Designing a nanobody against a Streptomyces DJ-1/PfpI family protein

The target was a DJ-1/PfpI family protein from Streptomyces, and the sequence used may represent just one domain of it. The binding site combined hydrophobic side chains from helix, strand and loop with several charged loop residues.

Target sequence: MAQRTVLLILFDGVQSLDVTGPLEVFAGAELQAPGSYGIRTASLDGAPVRTSSGLTLAPDTSLAAAPAPHTLLVPRRPGAPGARPPP

Starting nanobody: EVQLVESGGGLVQAGGFLRLSCELRGSTLSTWIQAWFRQAPGKEREFVAGMDGSPKYAEFVKGRFTISRDNAKSTVYLQMSSLKPEDTAIYFCARVLYDDDSPDYIIELYWGRGTQVTVSS

The predicted pose of the binder on its target:
Amino acid sequence: MAQRTVLLILFDGVQSLDVTGPLEVFAGAELQAPGSYGIRTASLDGAPVRTSSGLTLAPDTSLAAAPAPHTLLVPRRPGAPGARPPP
Amino acid sequence: EVQLVESGGGLVQAGGFLRLSCELRGSTLSTWIQAWFRQAPGKEREFVAGMDGSPKYAEFVKGRFTISRDNAKSTVYLQMSSLKPEDTAIYFCARVLYDDDSPDYIIELYWGRGTQVTVSS
């Protein structure tokens, strides 16, 4: 894998667009330039998560088992204590 | 230099209590996700407890451990009670921090060095 790796963190209550939006961007980039990006998903314990809108998303791996990525993406969670507000 | 420093481990008898701490040093970045993992000799690292919006616990620790944090001290805690010999392991803190100076909110995952917990019969 000579591509840039991306790890997307999933959690209960994630907004599905905050997951699928980045996935579609990287899928689009990969379609245009194959070998550019490898994107995988992880949850804390590797278990499926439930989105705020009621979808169930199964991650590729757990956080502990995930290889160190070039880029880590974490979807925002509204109202979470300690979360930095958006600009 | 960003570091996570775990403390609070040690030797305790079965049924005992420990409070593990994980202090963030070298950064004022906020924590989006915090979690505790453990690794016993000869075993893979496993999830213990995490907070990625709400508290989540592995089935084996449900009801015995409580995860919490103190943002003013940049410290997260794992309060452990009713400890059993099978809880013996090195406990690792993991934290996902974010940087608001980044246009894409570039985010970093950090792991601590671990703190030993030993529970004797």

All structures and binding outcomes described here were computational predictions, and none was measured. Numbering runs sequentially along each chain and does not follow an antibody scheme.

In the starting model, the nanobody's framework residues F37, R45 and F47 covered target L44, D45, L63 and A64. CDR1 lay against target L44, V74, R76 and R77, CDR2 reached F11, D12, L44 and R77, and CDR3 met L63, V74 and R76. Each mutant carried one replacement and was compared with the best design so far, the incumbent, from which it was made.

The first replacement was D52A in CDR2, where the aspartate rested against target F11 and L44 and made a backbone hydrogen bond to R77. The mutant was predicted to bind better and became the incumbent. Alanine kept only the F11 contact. Binder W32 also settled against F11 while losing its backbone hydrogen bond to R77, and binder K56 switched its salt bridge from target D12 to D45. Removing a charge from beside hydrophobic side chains probably helped, since a carboxylate is costly to take out of water.

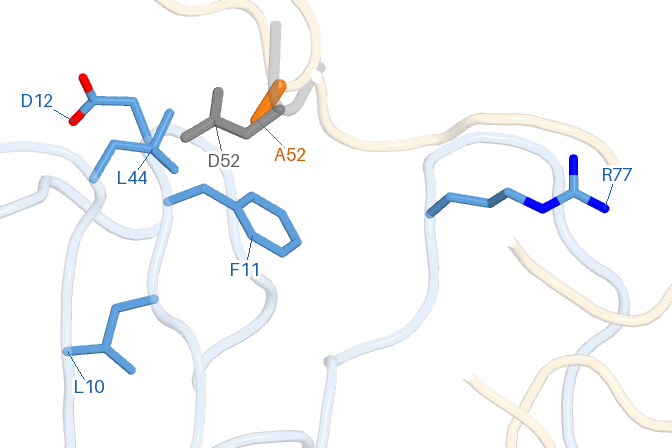
D52A is shown with target L10, F11, D12, L44 and R77, with the old side chain gray, the new one orange and the target's residues blue. These views use one predicted model apiece and draw its polar contacts as dashes; the text follows the consensus of the predictions, so the two can differ.

A52Y put a large aromatic residue in place of that alanine, which touched target F11. Computed binding went down. The tyrosine reached target F11, V74 and R77 and hydrogen-bonded to the backbone of P75, but the nanobody shifted, bringing its V96 onto target L72 and taking its W32 off F11. Making room for the ring apparently cost more than the added contacts returned.

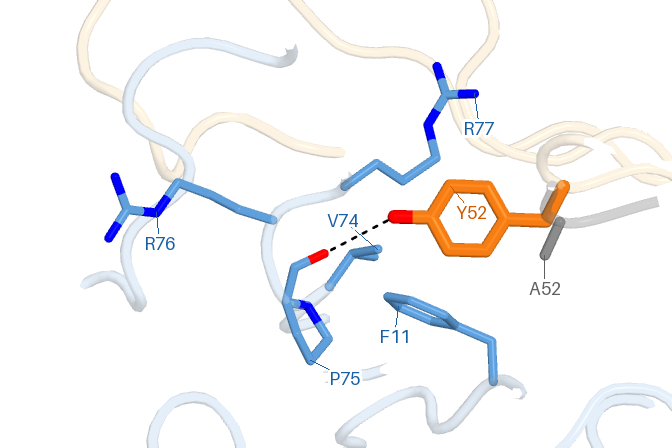
A52Y is shown with target F11, V74, P75, R76 and R77.

A52V replaced the same alanine, next to target F11, with a small branched residue. Predicted binding was essentially unchanged, so alanine stayed. Valine also leaned on F11, with a shift in the pose, which suggested that a little extra hydrophobic bulk was tolerated but brought no benefit.

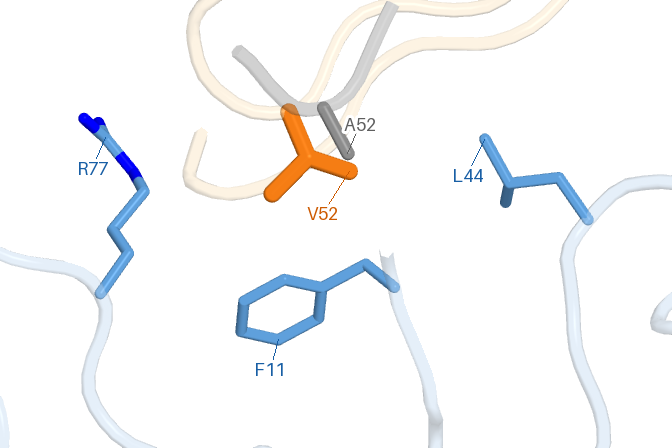
A52V is shown with target F11, L44 and R77.

A52M exchanged the alanine on target F11 for a long, flexible side chain. This mutant scored far below the incumbent. Methionine kept the F11 contact and made a backbone hydrogen bond to target R77, while the nanobody moved and its V96 and I107 met target L72. As with tyrosine, the residue may have been too big for the space, although the contacts did not explain the size of the drop.

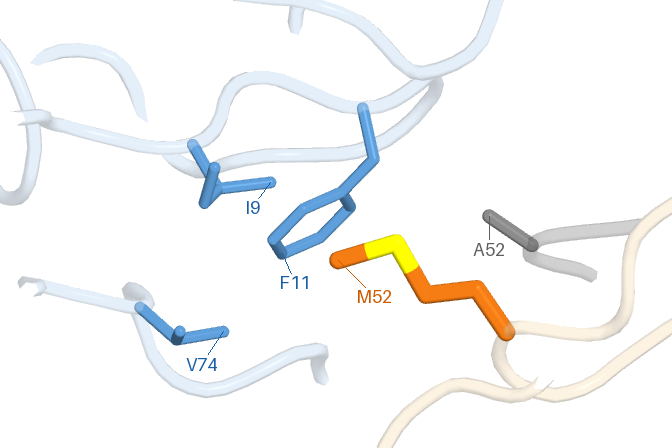
A52M is shown with target I9, F11 and V74.

In CDR3, L109D replaced a leucine that only grazed target L63 and L72. It was predicted to destabilize the complex. The aspartate sat against L72 in an altered pose, and placing a charge against a leucine was the likely penalty.

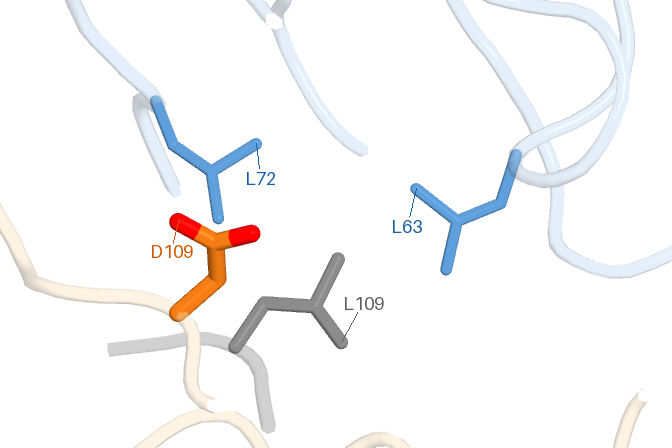
L109D is shown with target L63 and L72.

L109W put the largest aromatic side chain where the leucine had made its light contact with target L63 and L72. Predicted binding was greatly reduced. The nanobody could not be placed reliably on the target, so there were no new contacts to interpret. The rigid indole may simply not have fitted.

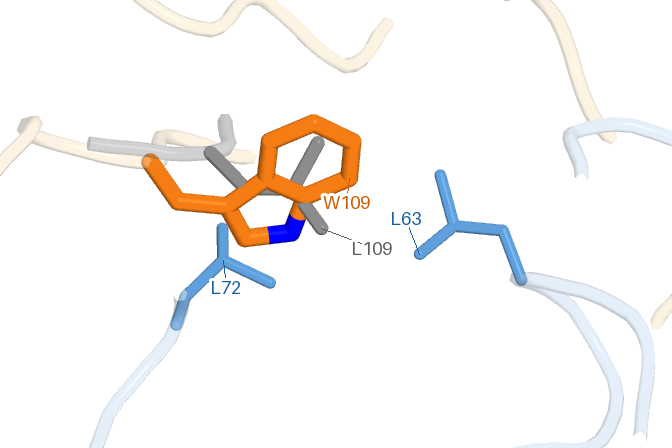
L109W is shown with target L63 and L72.

G50N added a side chain to a CDR2 glycine that lay just within reach of target L44. The mutant was predicted to bind much worse, and no dependable model of the complex emerged. Asparagine might have crowded L44 or disturbed the nanobody's own structure, but this result could not distinguish between the two.

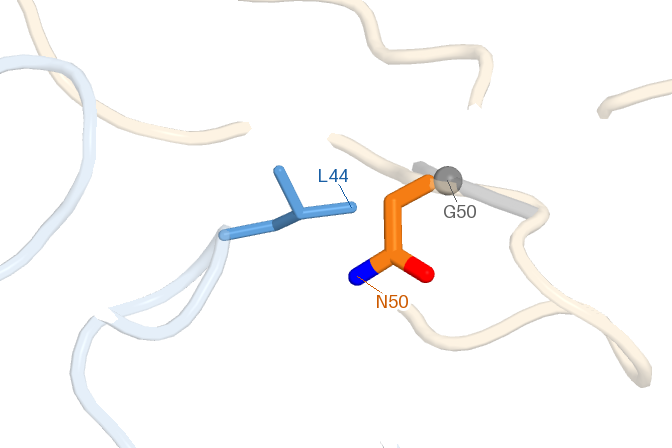
G50N is shown with target L44.

L109F swapped the leucine at the edge of target L63 and L72 for phenylalanine. Computed binding fell sharply, and the binding geometry was left uncertain. Because phenylalanine is also hydrophobic, the result suggested that shape mattered here, with a branched aliphatic chain fitting more easily than a flat ring.

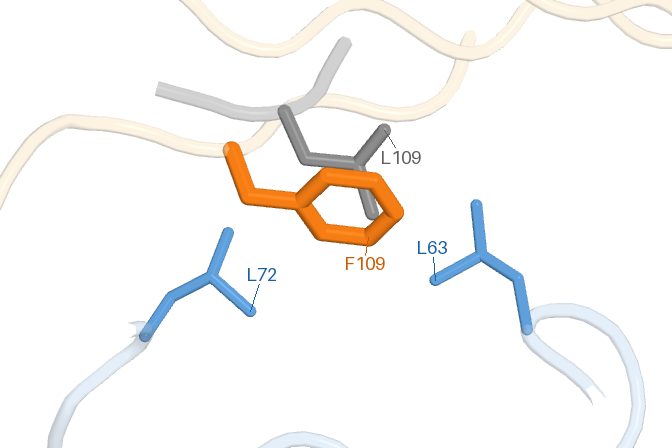
L109F is shown with target L63 and L72.

V96Q changed a CDR3 valine that sat against target V74. The mutant scored below the incumbent. Glutamine still touched V74, but the nanobody was repositioned. Binder Y105 gained packing and a hydrogen bond with target D18, and binder K56 returned from target D45 to D12, while binder I33 and R45 came away from target L44 and A64, respectively. The longer, polar side chain probably suited this hydrophobic spot less well, with effects across the interface.

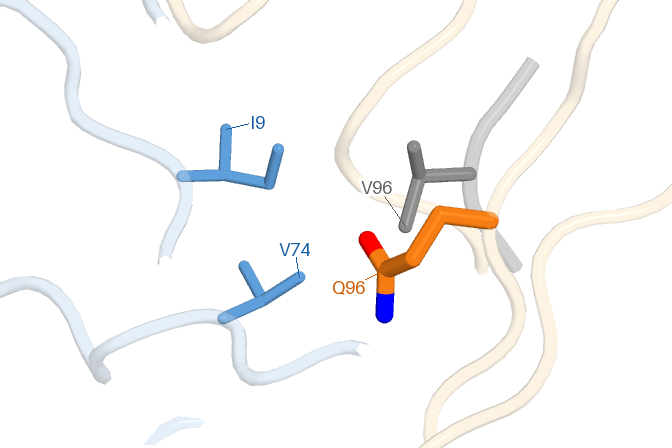
V96Q is shown with target I9 and V74.

L109Y introduced tyrosine in place of the leucine that skimmed target L63 and L72. Predicted binding was reduced. The ring contacted target L63, P69 and L72, and binder V96 also reached L72. Tyrosine fared less badly than the other aromatics, perhaps because its hydroxyl suited a partly exposed position, but its broader contact still seemed a poorer fit than leucine's light one.

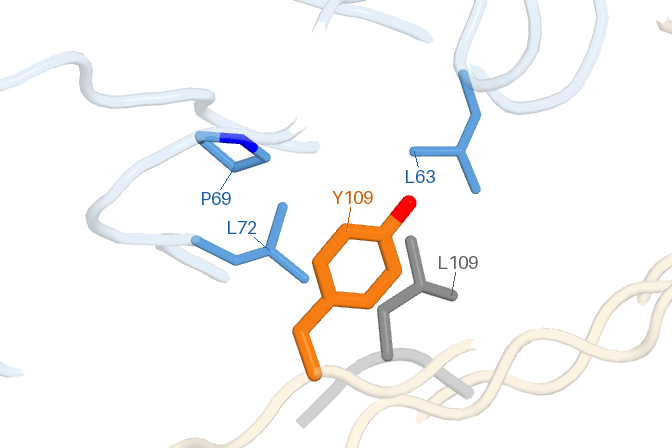
L109Y is shown with target L63, P69 and L72.

P55T replaced a CDR2 proline that had no consistent contact with the target. It was predicted to stabilize the complex and was carried forward with D52A. Threonine made no lasting contact either, but the pose changed: binder A35 took over from I33 against target L44, and binder I107 gained target L72. The benefit was presumably indirect, perhaps because removing proline's backbone constraint let the loop settle differently.

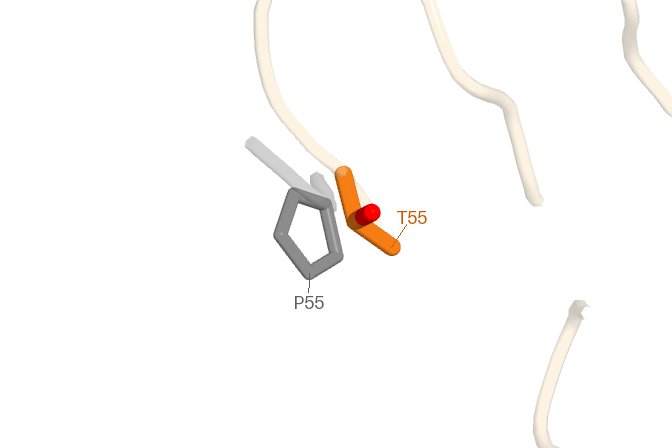
P55T is shown with no target residue near enough to be drawn.

On this new incumbent, A52S added a hydroxyl to the alanine facing target F11. The mutant was predicted to bind worse. Serine still touched F11, but binder W32 left target F11 and P78 for R76, binder I33 regained target L44, and binder I107 lost target L72. Taken with the original aspartate, this suggested that position 52 needed to be nonpolar as well as small.

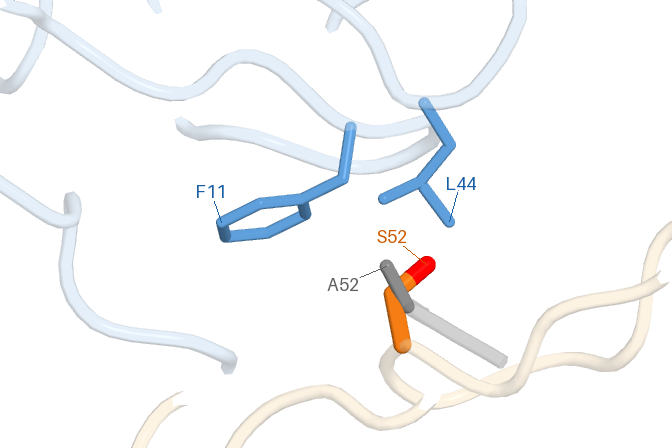
A52S is shown with target F11 and L44.

A52Y was then made with T55 present, again replacing the alanine against target F11. It scored far below the incumbent. Tyrosine contacted target F11, V74 and R77, with hydrogen bonds to the P75 backbone and, through its own backbone, to R77. The nanobody moved so that its Y98 and D100 reached target R84, while its W32 lost F11, R77 and P78. In both backgrounds, the tyrosine appeared to compete with W32 for the same surface.

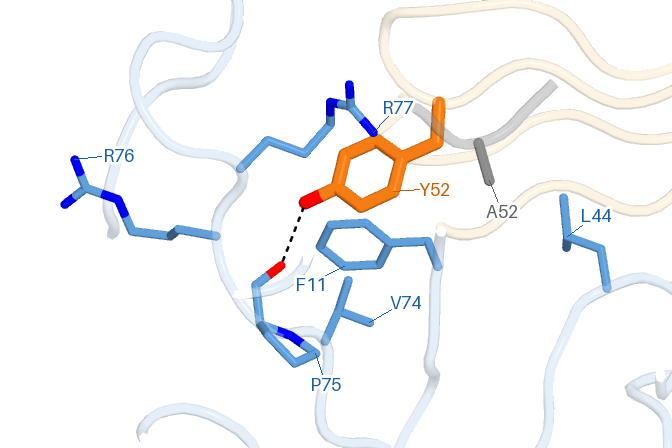
A52Y is shown with target F11, L44, V74, P75, R76 and R77.

S54I replaced a CDR2 serine that brushed target D12. Computed binding went down. Isoleucine pressed against D12, and binder I33 regained target L44. Covering a carboxylate with a hydrocarbon that could offer it no hydrogen bond was a plausible cause.

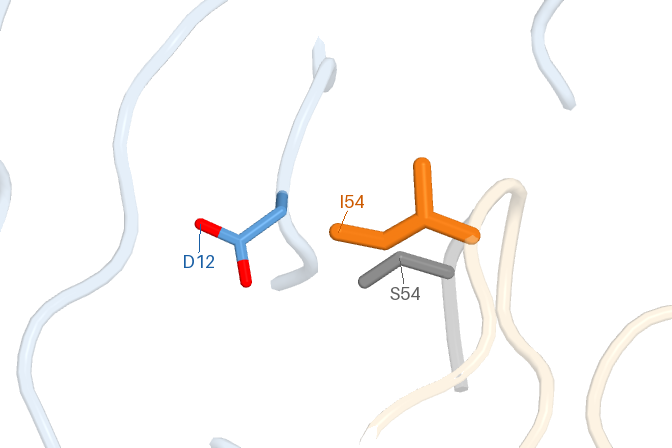
S54I is shown with target D12.

D100S changed a CDR3 aspartate that formed a salt bridge with target R77 in the incumbent. Predicted binding was reduced. Serine found no stable partner on the target. Binder W32 traded target P78 for R76, binder I33 picked up target L44, and binder I107 came off target L72. Loss of the charge pair was the simplest explanation.

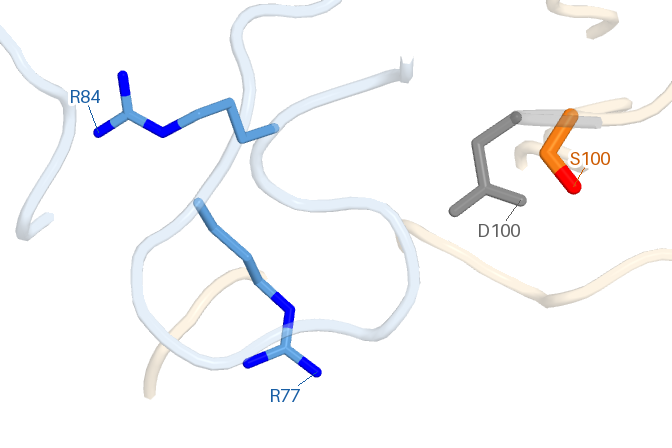
D100S is shown with target R77 and R84.

D100T put threonine in place of the same aspartate paired with target R77. This mutant was predicted to bind worse. In a shifted pose, threonine made only glancing contact with target P81 and R84. Binder I33 again gained target L44, while binder W32 and I107 lost target P78 and L72, respectively. Neither neutral residue could stand in for aspartate, which supported a role for the negative charge.

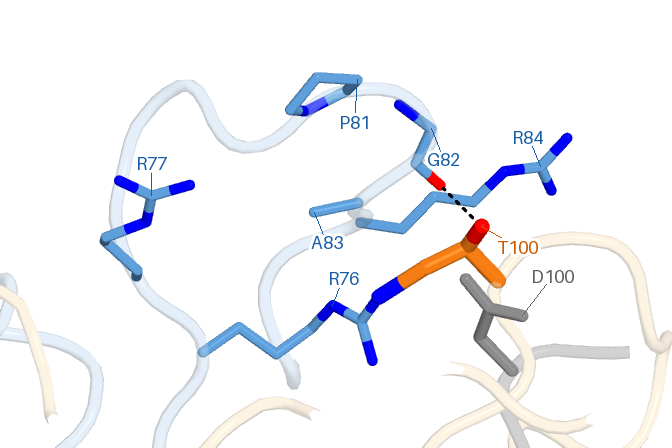
D100T is shown with target R76, R77, P81 and R84.

I107G removed the side chain of a CDR3 isoleucine that lay against target L72 and V74. Predicted binding improved, and the replacement joined D52A and P55T in the incumbent. The backbone of G107 hydrogen-bonded to that of target L72, and the backbone of binder Y105 did the same with target V74. Y105 also packed against target R76, and binder I33 reached target F11. Glycine probably let CDR3 lie close enough to pair with the target's strand, much as neighboring strands do in a beta sheet, and this seemed to outweigh the lost hydrophobic contact.

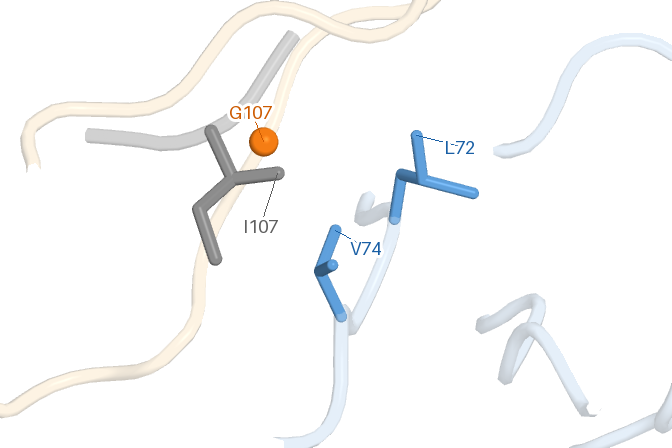
I107G is shown with target L72 and V74.

I106N replaced the neighboring isoleucine, which rested on target T71. The mutant scored about level with the incumbent, so isoleucine was kept. Asparagine lightly touched target T71, L72 and L73, and binder Y98 gained contact with target V74. The side chain here may have mattered little because backbone pairing held this stretch in place.

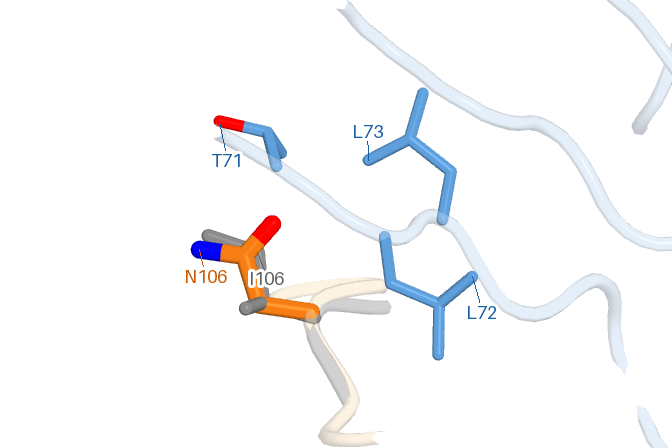
I106N is shown with target T71, L72 and L73.

The best design overall carried D52A, P55T and I107G. It was predicted to bind far better than the starting nanobody, and its interface was modelled with confidence.

Final nanobody: EVQLVESGGGLVQAGGFLRLSCELRGSTLSTWIQAWFRQAPGKEREFVAGMAGSTKYAEFVKGRFTISRDNAKSTVYLQMSSLKPEDTAIYFCARVLYDDDSPDYIGELYWGRGTQVTVSS

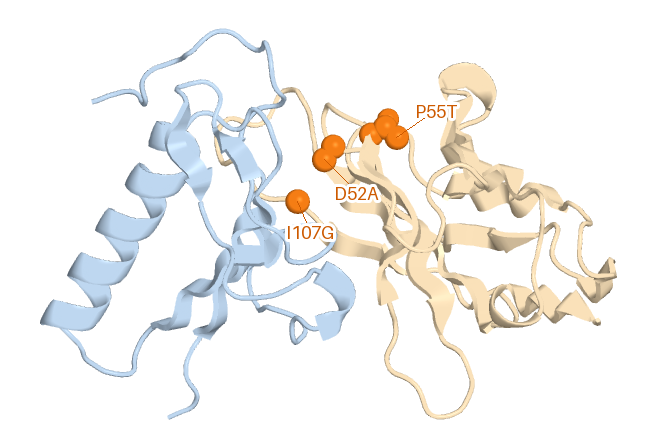
The final complex is shown with the target pale blue, the nanobody pale orange and the side chains that differ from the start as orange spheres.

For this target, the predictions favored a binder whose CDR3 backbone paired with target L72 and V74, with glycine at binder position 107 and the Y105 side chain against target R76. Around target F11, they favored W32, I33 and a small nonpolar residue at 52, either alanine or valine. Binder A35 and F47 covered target L44, while F37, R45 and W111 covered the helical patch at target L63 and A64. Aliphatic residues were preferred at binder 96 and 109, and threonine over proline at 55. The salt bridges in the final model joined binder D100 to target R77 and binder K56 to target D45.

The predictions argued against large or polar residues at binder 52, aromatics or aspartate at 109, glutamine at 96, asparagine in place of G50, isoleucine at 54 and removal of the charge at 100. Larger side chains often added contacts without improving computed binding, which appeared to depend more on leaving the nanobody room to sit close to the target.